The target was an ImmA/IrrE family metallo-endopeptidase from Mammaliicoccus.

Target sequence: MKIEEIVNDLTAYTIIDKYDLNIDYISNIHDIIIVYHDTISAYLKFNKHDVIYIKKDTKDKMWSTFCHEFGHYILHHTNQLKMNKLYNEKQEFQAEKFSLLFRMPERLTVSNELWTVDKLVQYFKVSYSDAHARIELLMNRSKTHRLVGVKSI

Starting nanobody (VHH), numbered sequentially along the chain: EVQLLESGGGEVQPGGSLRLSCAASGFTLESHSTSWYRQAPGKQREWVSTIQTSGYINYAESVKGRFTISRDNAKNTLYLQMSSLRAEDTAVYYCATFTRLPGGRGLPYIVYWGQGTLVTVKP

Folding the sequences together gives this model.
Amino acid sequence: MKIEEIVNDLTAYTIIDKYDLNIDYISNIHDIIIVYHDTISAYLKFNKHDVIYIKKDTKDKMWSTFCHEFGHYILHHTNQLKMNKLYNEKQEFQAEKFSLLFRMPERLTVSNELWTVDKLVQYFKVSYSDAHARIELLMNRSKTHRLVGVKSI
Amino acid sequence: EVQLLESGGGEVQPGGSLRLSCAASGFTLESHSTSWYRQAPGKQREWVSTIQTSGYINYAESVKGRFTISRDNAKNTLYLQMSSLRAEDTAVYYCATFTRLPGGRGLPYIVYWGQGTLVTVKP
Repeated sequence: MKIEEIVNDLTAYTIIDKYDLNIDYISNIHDIIIVYHDTISAYLKFNKHDVIYIKKDTKDKMWSTFCHEFGHYILHHTNQLKMNKLYNEKQEFQAEKFSLLFRMPERLTVSNELWTVDKLVQYFKVSYSDAHARIELLMNRSKTHRLVGVKSI
Repeated sequence: EVQLLESGGGEVQPGGSLRLSCAASGFTLESHSTSWYRQAPGKQREWVSTIQTSGYINYAESVKGRFTISRDNAKNTLYLQMSSLRAEDTAVYYCATFTRLPGGRGLPYIVYWGQGTLVTVKP
């Protein structure tokens, strides 16, 4: 299953508007324990618990960091107990792609007609670089797939 | 059919206490992450507290030390004990549960909301 399909499935019934895009809501849905840490960010499974460590930073940076580690939780199952788990370059690319897609969900983007970089930045409060990358992913997806999120009147 | 029904709201003086209840039917609270949220007029919905399926409990910073979430599994009921109430706690309080769709691989989750119960802290 493609990462776009995974994110669309994750967000279909849980993300109603942009205010649902936050660490507390998402972590509680998925039974993920959040630990704010001075120096590290990581996802790990400890015994039967899923834990995401988030390096303390600005609110927006911590949200981006969470979505990257949440990408590892969703895409890259691990039974490792070690804090310094290494992901290969493909897995890191996948986690970053996941992060972009999850922070700017297709359904919300389509239903709110956010077809420009400026509109994505304004609506989701993301960087111009991230919004540009998101538009490219969306346009490439639309070449081969019908997008989700048609807004009802 | 999954249903969540909040009760226990009302008017209270500053510094007062209230206990909210959320009766669940159509599913077992113990098997799901369940939360309290609140929404004041003209404001966005705000997370208050959650009991995760593991029993792990967390609170919004604004309510830590004043609110206590709990669950009675025999009654299939979620509670929010509120104390030291302030004017800014005035809101409609909702319970919510998060469940997986039947037959899925754990994705996607679906969210059920209750109708809400109004808490008013007098100025």

All structures and outcomes here were computed rather than measured, with the effect of each change inferred from a predicted model of the interface.

## Round 1: Ser33 and Gln52

Changing the nanobody's Ser33 to Leu in CDR1 and Gln52 to Asn in CDR2 was predicted to impair binding severely. Ser33 had hydrogen-bonded to the backbone of the target's Asn28. Gln52 had bonded to target Asn28 and the Ile32 backbone while resting against Asp31.

The variant could not be placed reliably on the target. Leucine lacks a hydroxyl and asparagine has a shorter reach than glutamine, so either could have disrupted these bonds. The starting design remained the reference, the best design so far.

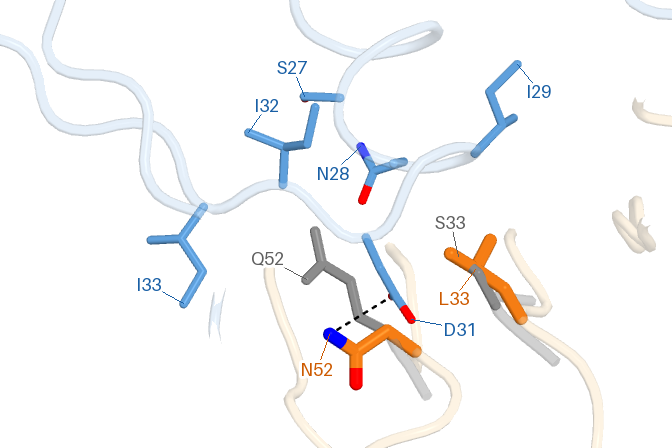
Gln52 to Asn and Ser33 to Leu, with old side chains in gray, new ones in orange, and target residues including Asn28, Asp31 and Ile32 in blue. Each close-up shows one of several predicted models, with close polar atoms joined by dashes; the text goes by what most predictions agree on, which may be fewer bonds.

## Round 2: Ser54 and Val111

With Ser54 to Ile in CDR2 and Val111 to Tyr in CDR3, predicted affinity was far lower. Ser54 had only grazed the target's His49, and Val111 its Thr14 and Tyr25. No dependable binding arrangement emerged. The larger side chains may not have fitted, but such faint original contacts explained little. Neither change was kept.

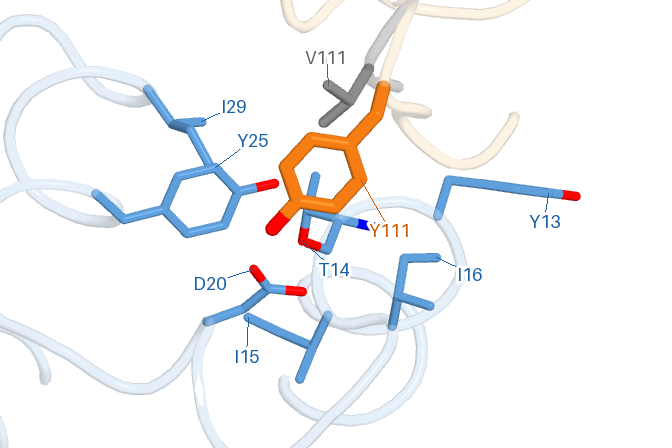
Val111 to Tyr, overlaid on the earlier design's pose, near target Tyr13, Thr14, Tyr25 and Ile29.

## Round 3: Ser33 and Thr50

Ser33 to Thr, together with Thr50 to Ile in CDR2, made the modelled interaction much weaker. In the reference, both residues hydrogen-bonded to the target's Asn28, and Thr50 also lay against it.

Threonine preserved a hydroxyl at position 33 but added a methyl group, while isoleucine removed the hydroxyl at 50. Crowding or a lost bond could have been responsible, though the variant's position was too uncertain to tell. The reference stood.

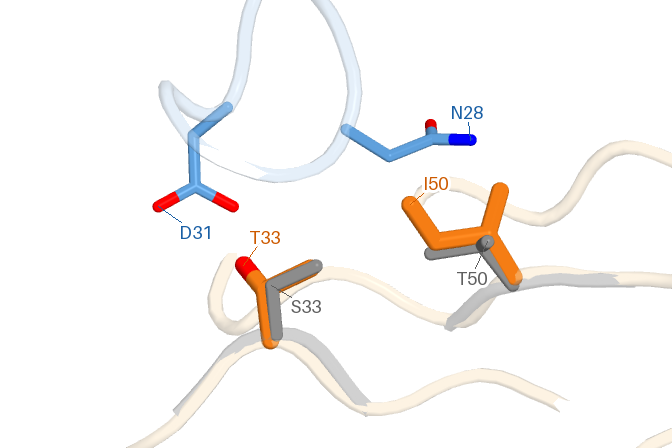
Thr50 to Ile and Ser33 to Thr, overlaid on the earlier design's pose, beside target Asn28 and Asp31.

## Round 4: Ser33 and Tyr109

The pairing of Ser33 to Glu with Tyr109 to Met in CDR3 was predicted to be highly damaging. It replaced the serine that bonded to the target's Asn28 backbone and the ring that lay against target Ile29 and His30.

No convincing complex was obtained. Glutamate may have brought negative charge too near the target's Asp31, and flexible methionine may have been a poor substitute for a flat ring. Both changes were dropped.

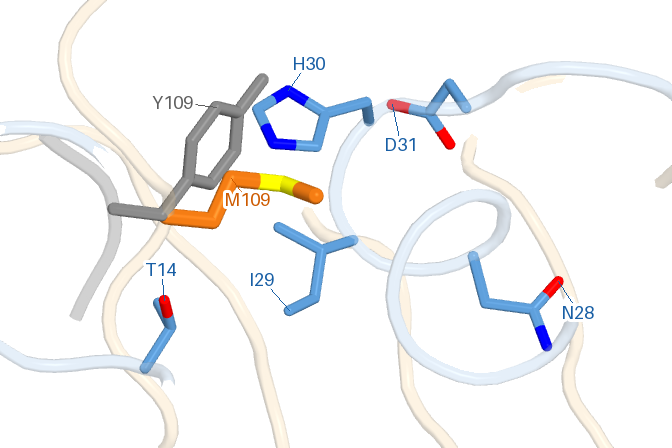
Tyr109 to Met, superimposed on the earlier design's pose, with target Ile29, His30 and Asp31.

## Round 5: Leu107

On its own, Leu107 to Ile in CDR3 was predicted to be tolerated, leaving binding about the same. Leucine had touched the target's Leu10, whereas isoleucine, which branches closer to the backbone, found no consistent partner. That hydrophobic contact therefore seemed to matter little in this design. The reference kept its leucine.

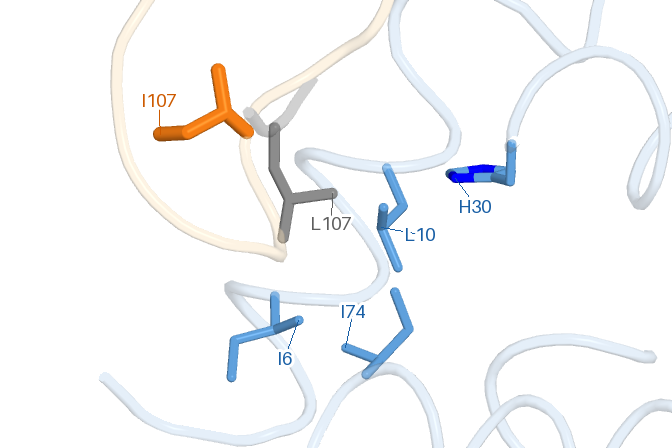
Leu107 to Ile, with target Ile6, Leu10, His30 and Ile74.

## Round 6: Phe98 and Gly106

A variant carrying Phe98 to Tyr and Gly106 to Tyr, both in CDR3, was predicted to bind more tightly. The ring at 98 stayed against the target's Ile29 and traded Tyr25 for Asn28. Gly106 had made no lasting contact, but Tyr106 reached Met1 and Ile6 at the target's N-terminus.

Covering more hydrophobic surface was a plausible source of the gain, although neither change was tested alone. Both went into the new reference.

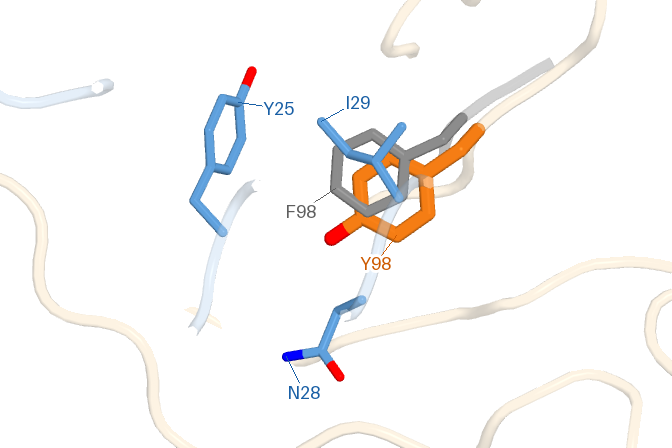
Phe98 to Tyr beside target Tyr25, Asn28 and Ile29.

## Round 7: Ser33 and Tyr109

Predicted affinity fell sharply with Ser33 to Asn and Tyr109 to Pro. Asn33 hydrogen-bonded to the target's Asp31 instead of the Asn28 backbone, and Pro109 touched target Thr14 as well as Ile29 and His30. The binder's Arg100 gained a bond to the target's His30 backbone, and binder Pro108 met target Leu10.

However, the binder's Gln52 lost its hold on target Asn28, Asp31 and Ile32. The new contacts apparently could not make up for a disturbed polar network, and the variant was set aside.

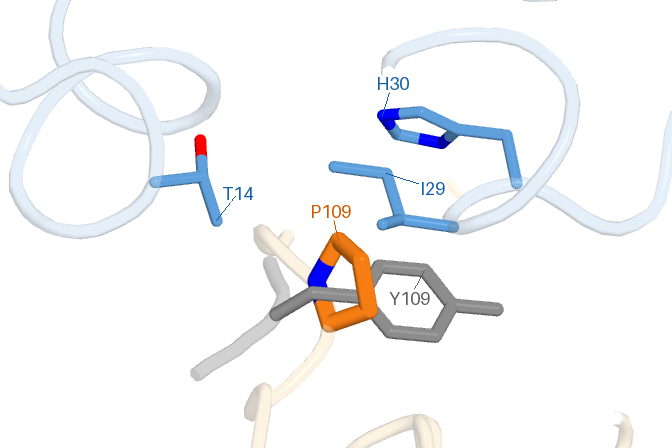
Tyr109 to Pro beside target Thr14, Ile29 and His30.

## Round 8: Ile110 and Val111

Ile110 to Arg and Val111 to Ile, neighbours in CDR3, were together predicted to improve binding. Their partners stayed the same: position 110 lay against the target's Tyr13, and 111 against its Thr14.

Arginine's long side chain can stretch across an aromatic ring, and isoleucine's extra carbon may have filled space more snugly, but the contacts did not reveal the reason. This variant became the reference.

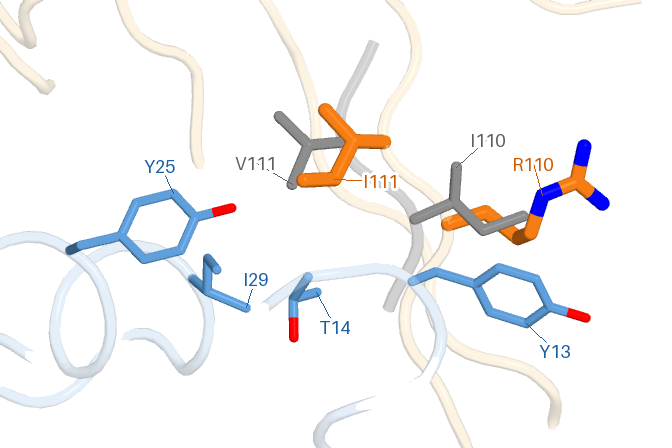
Val111 to Ile and Ile110 to Arg, with target Tyr13, Thr14, Tyr25 and Ile29.

## Round 9: Thr50 and Arg105

The modelled interaction became far weaker after Thr50 to Tyr in CDR2 and Arg105 to Val in CDR3. Tyr50 touched the target's Asp24 and Asn28, but its hydrogen bond went to Ser27 instead of Asn28. Nearby bonds rearranged too: binder Gln52 and Asn58 let go of target Asn28, binder Ser33 and Ser35 gained bonds to it, and Asn58 turned to target Asp24.

Arg105 had formed a salt bridge with the target's Asp50, bonded to its Tyr43 and Tyr73 backbone, and leaned on Tyr73 and His77, albeit near the positive Lys45. Valine merely brushed His77. Either disruption could have been costly, and neither change was retained.

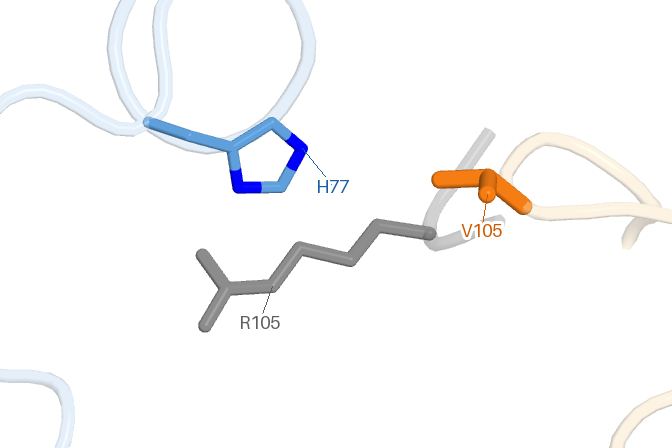
Arg105 to Val near target His77, with the old binder overlaid on the new pose.

## Round 10: Tyr98

The single change Tyr98 to His was predicted to impair binding. Histidine maintained contact with the target's Ile29 and added a hydrogen bond to its backbone, but the binder's Thr50 lost its bond to target Asn28. That loss, or the smaller and more polar ring, may have outweighed the new bond. Tyr98 stayed.

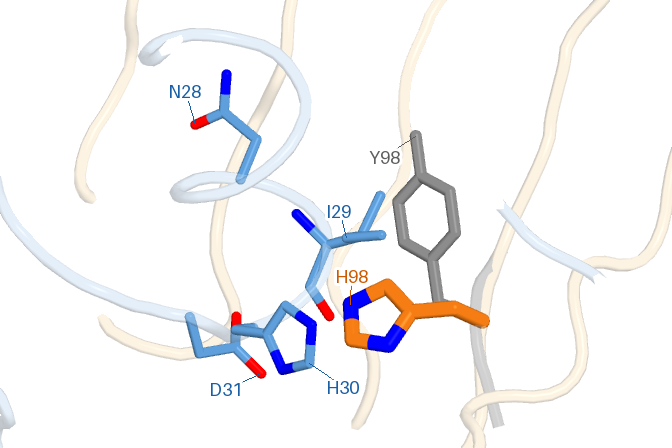
Tyr98 to His, with target Asn28, Ile29, His30 and Asp31.

## Round 11: Tyr106 and Ile111

With Tyr106 to Phe and Ile111 to Leu, the nanobody was predicted to bind much more weakly. Phe106 held on to the target's Ile6 but lost Met1, while Leu111 left target Thr14 and only skimmed Tyr25.

Elsewhere, binder Thr53 lost its backbone bond and packing with target Asp31, and binder Arg105 lost its bond to target Tyr43, although binder Tyr109 gained one to the target's Ile29 backbone. Even conservative substitutions thus appeared able to shift contacts in another loop. The reference was unchanged.

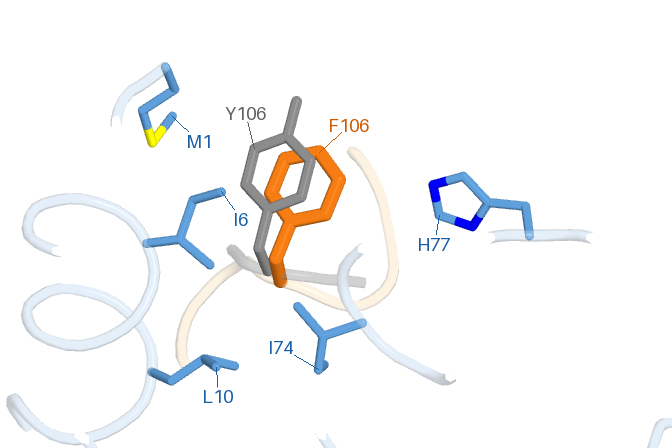
Tyr106 to Phe among target Met1, Ile6, Leu10, Ile74 and His77.

## Round 12: Thr50 and Ile111

Combining Thr50 to Asn with Ile111 to Trp was predicted to be very damaging. Thr50 had bonded to the target's Asn28 and Ile111 had sat against its Thr14, but the variant gave no trustworthy pose for comparison. Asparagine may have had unsuitable geometry for that bond, or tryptophan may have been too bulky. Both were discarded.

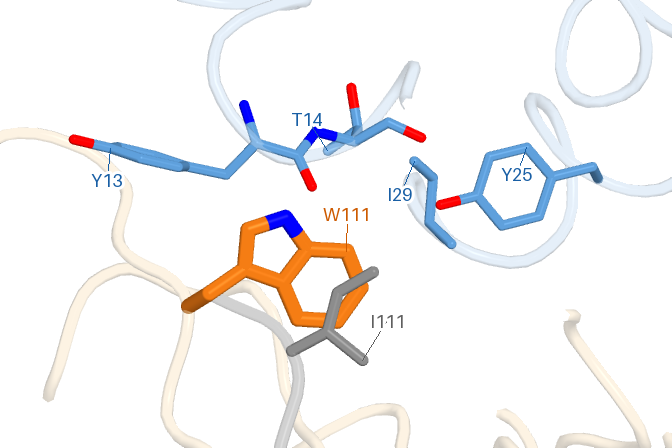
Ile111 to Trp, with target Tyr13, Thr14, Tyr25 and Ile29.

## Round 13: Pro108

Predicted affinity was higher after Pro108 to Ala in CDR3. Proline had rested on the target's Asp9 and Tyr13, whereas alanine made only glancing contact with Asp9 and Leu10. The binder's Leu101 now settled against target Tyr13. Meanwhile, binder Arg105 gave up its bond to target Tyr43 and its salt bridge with Asp50, but also escaped the like charge of Lys45.

Removing proline's rigid ring may have let the loop find a better overall fit. Ala108 joined the reference.

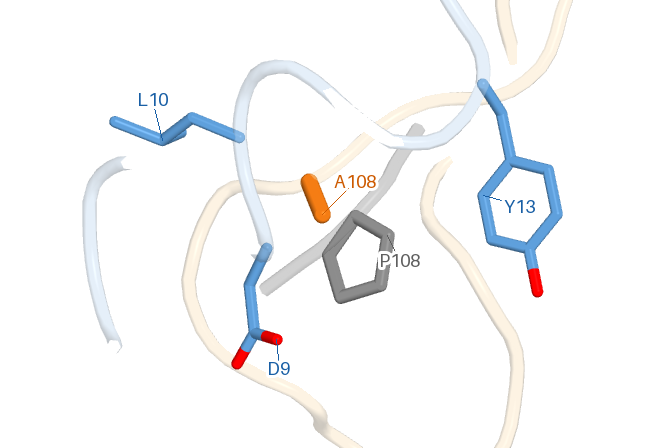
Pro108 to Ala beside target Asp9, Leu10 and Tyr13.

## Round 14: Leu101 and Leu107

Leu101 to Phe and Leu107 to Ile, both in CDR3, weakened the modelled interaction. Phe101 remained on the target's Tyr13. Leu107 had by now been lying against target Tyr73 and Ile74, and isoleucine exchanged these for Leu10, while binder Arg105 picked up target Met1.

The same change at 107 had been neutral in round 5, so the cost could have come from Phe101 or from the loop's altered setting. Both leucines were kept.

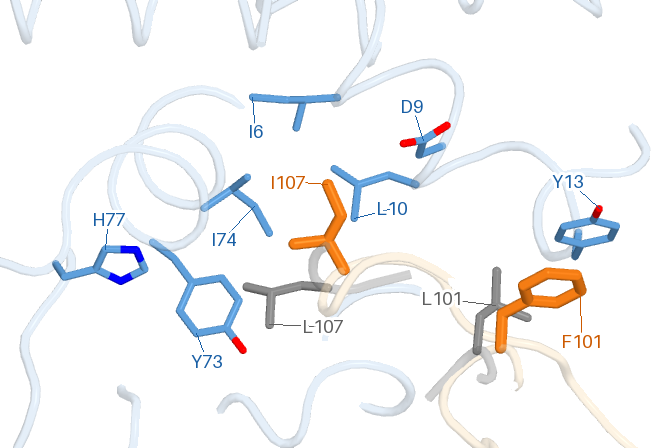
Leu107 to Ile and Leu101 to Phe, with target Leu10, Tyr13, Tyr73 and Ile74.

## Round 15: Tyr56

Tyr56 to Glu in CDR2 was predicted to impair binding greatly. The tyrosine had covered the target's Ile33, while glutamate made no stable contact, and the binder's Asn58 also lost its bond to target Asn28. A charged side chain probably suited this hydrophobic spot poorly, and the ring may also have steadied the adjacent hydrogen bonds. The reference retained Tyr56.

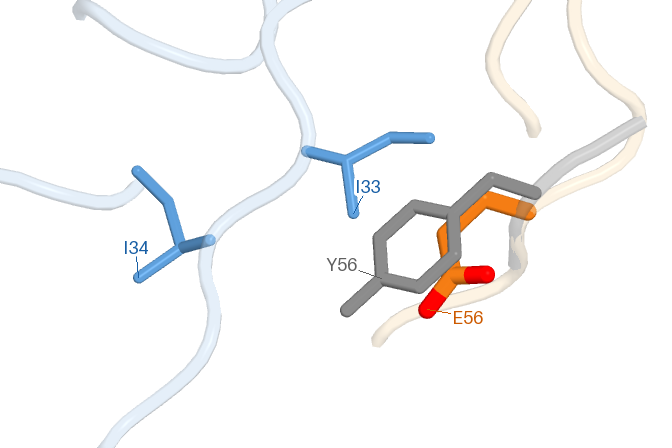
Tyr56 to Glu beside target Ile33 and Ile34.

## What this target wants from a binder

The best design came from round 13 and was predicted to bind far more tightly than the start, with a confidently modelled interface. It carried Phe98 to Tyr, Gly106 to Tyr, Pro108 to Ala, Ile110 to Arg and Val111 to Ile, all in CDR3.

Final sequence: EVQLLESGGGEVQPGGSLRLSCAASGFTLESHSTSWYRQAPGKQREWVSTIQTSGYINYAESVKGRFTISRDNAKNTLYLQMSSLRAEDTAVYYCATYTRLPGGRYLAYRIYWGQGTLVTVKP

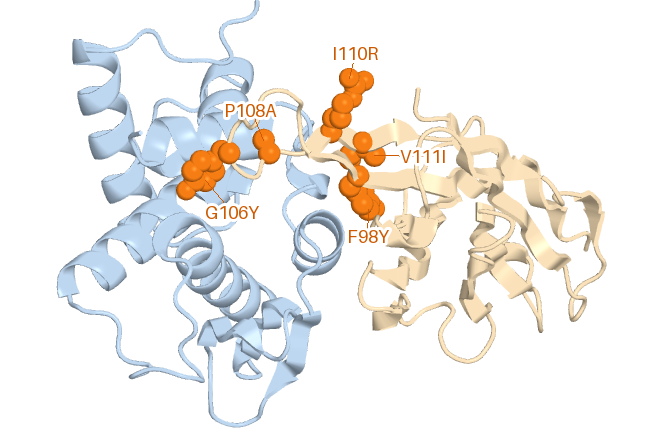
The whole final complex, with the target in pale blue, the binder in pale orange and side chains that differ from the start as orange spheres.

The predictions favored an intact polar network around the target's Asn28 and Asp31, supplied by binder Ser33, Thr50, Gln52, Thr53 and Asn58. Beside it, they favored the ring of binder Tyr56 over a negative charge at target Ile33. The framework's Tyr37, Gln44 and Trp47 met target Tyr25, Tyr19 and Asp24 respectively, but were never varied.

In CDR3, the favored design relied mainly on aromatic and aliphatic side chains: Tyr98 and Tyr109 around target Ile29, Tyr106 on target Ile6, Leu101 on target Tyr13, Leu107 on target Tyr73 and Ile74, and Ile111 on target Thr14 and Tyr25. Single changes supported tyrosine over histidine at 98 and alanine over proline at 108.

The predictions argued against replacing binder Ser33 or Thr50, and against leucine or a large aromatic at 111, although all of those changes were tested in pairs. Overall, they favored refining CDR3's packing and avoiding new contacts that came at the expense of the existing hydrogen bonds to the target's Asn28 and Asp31.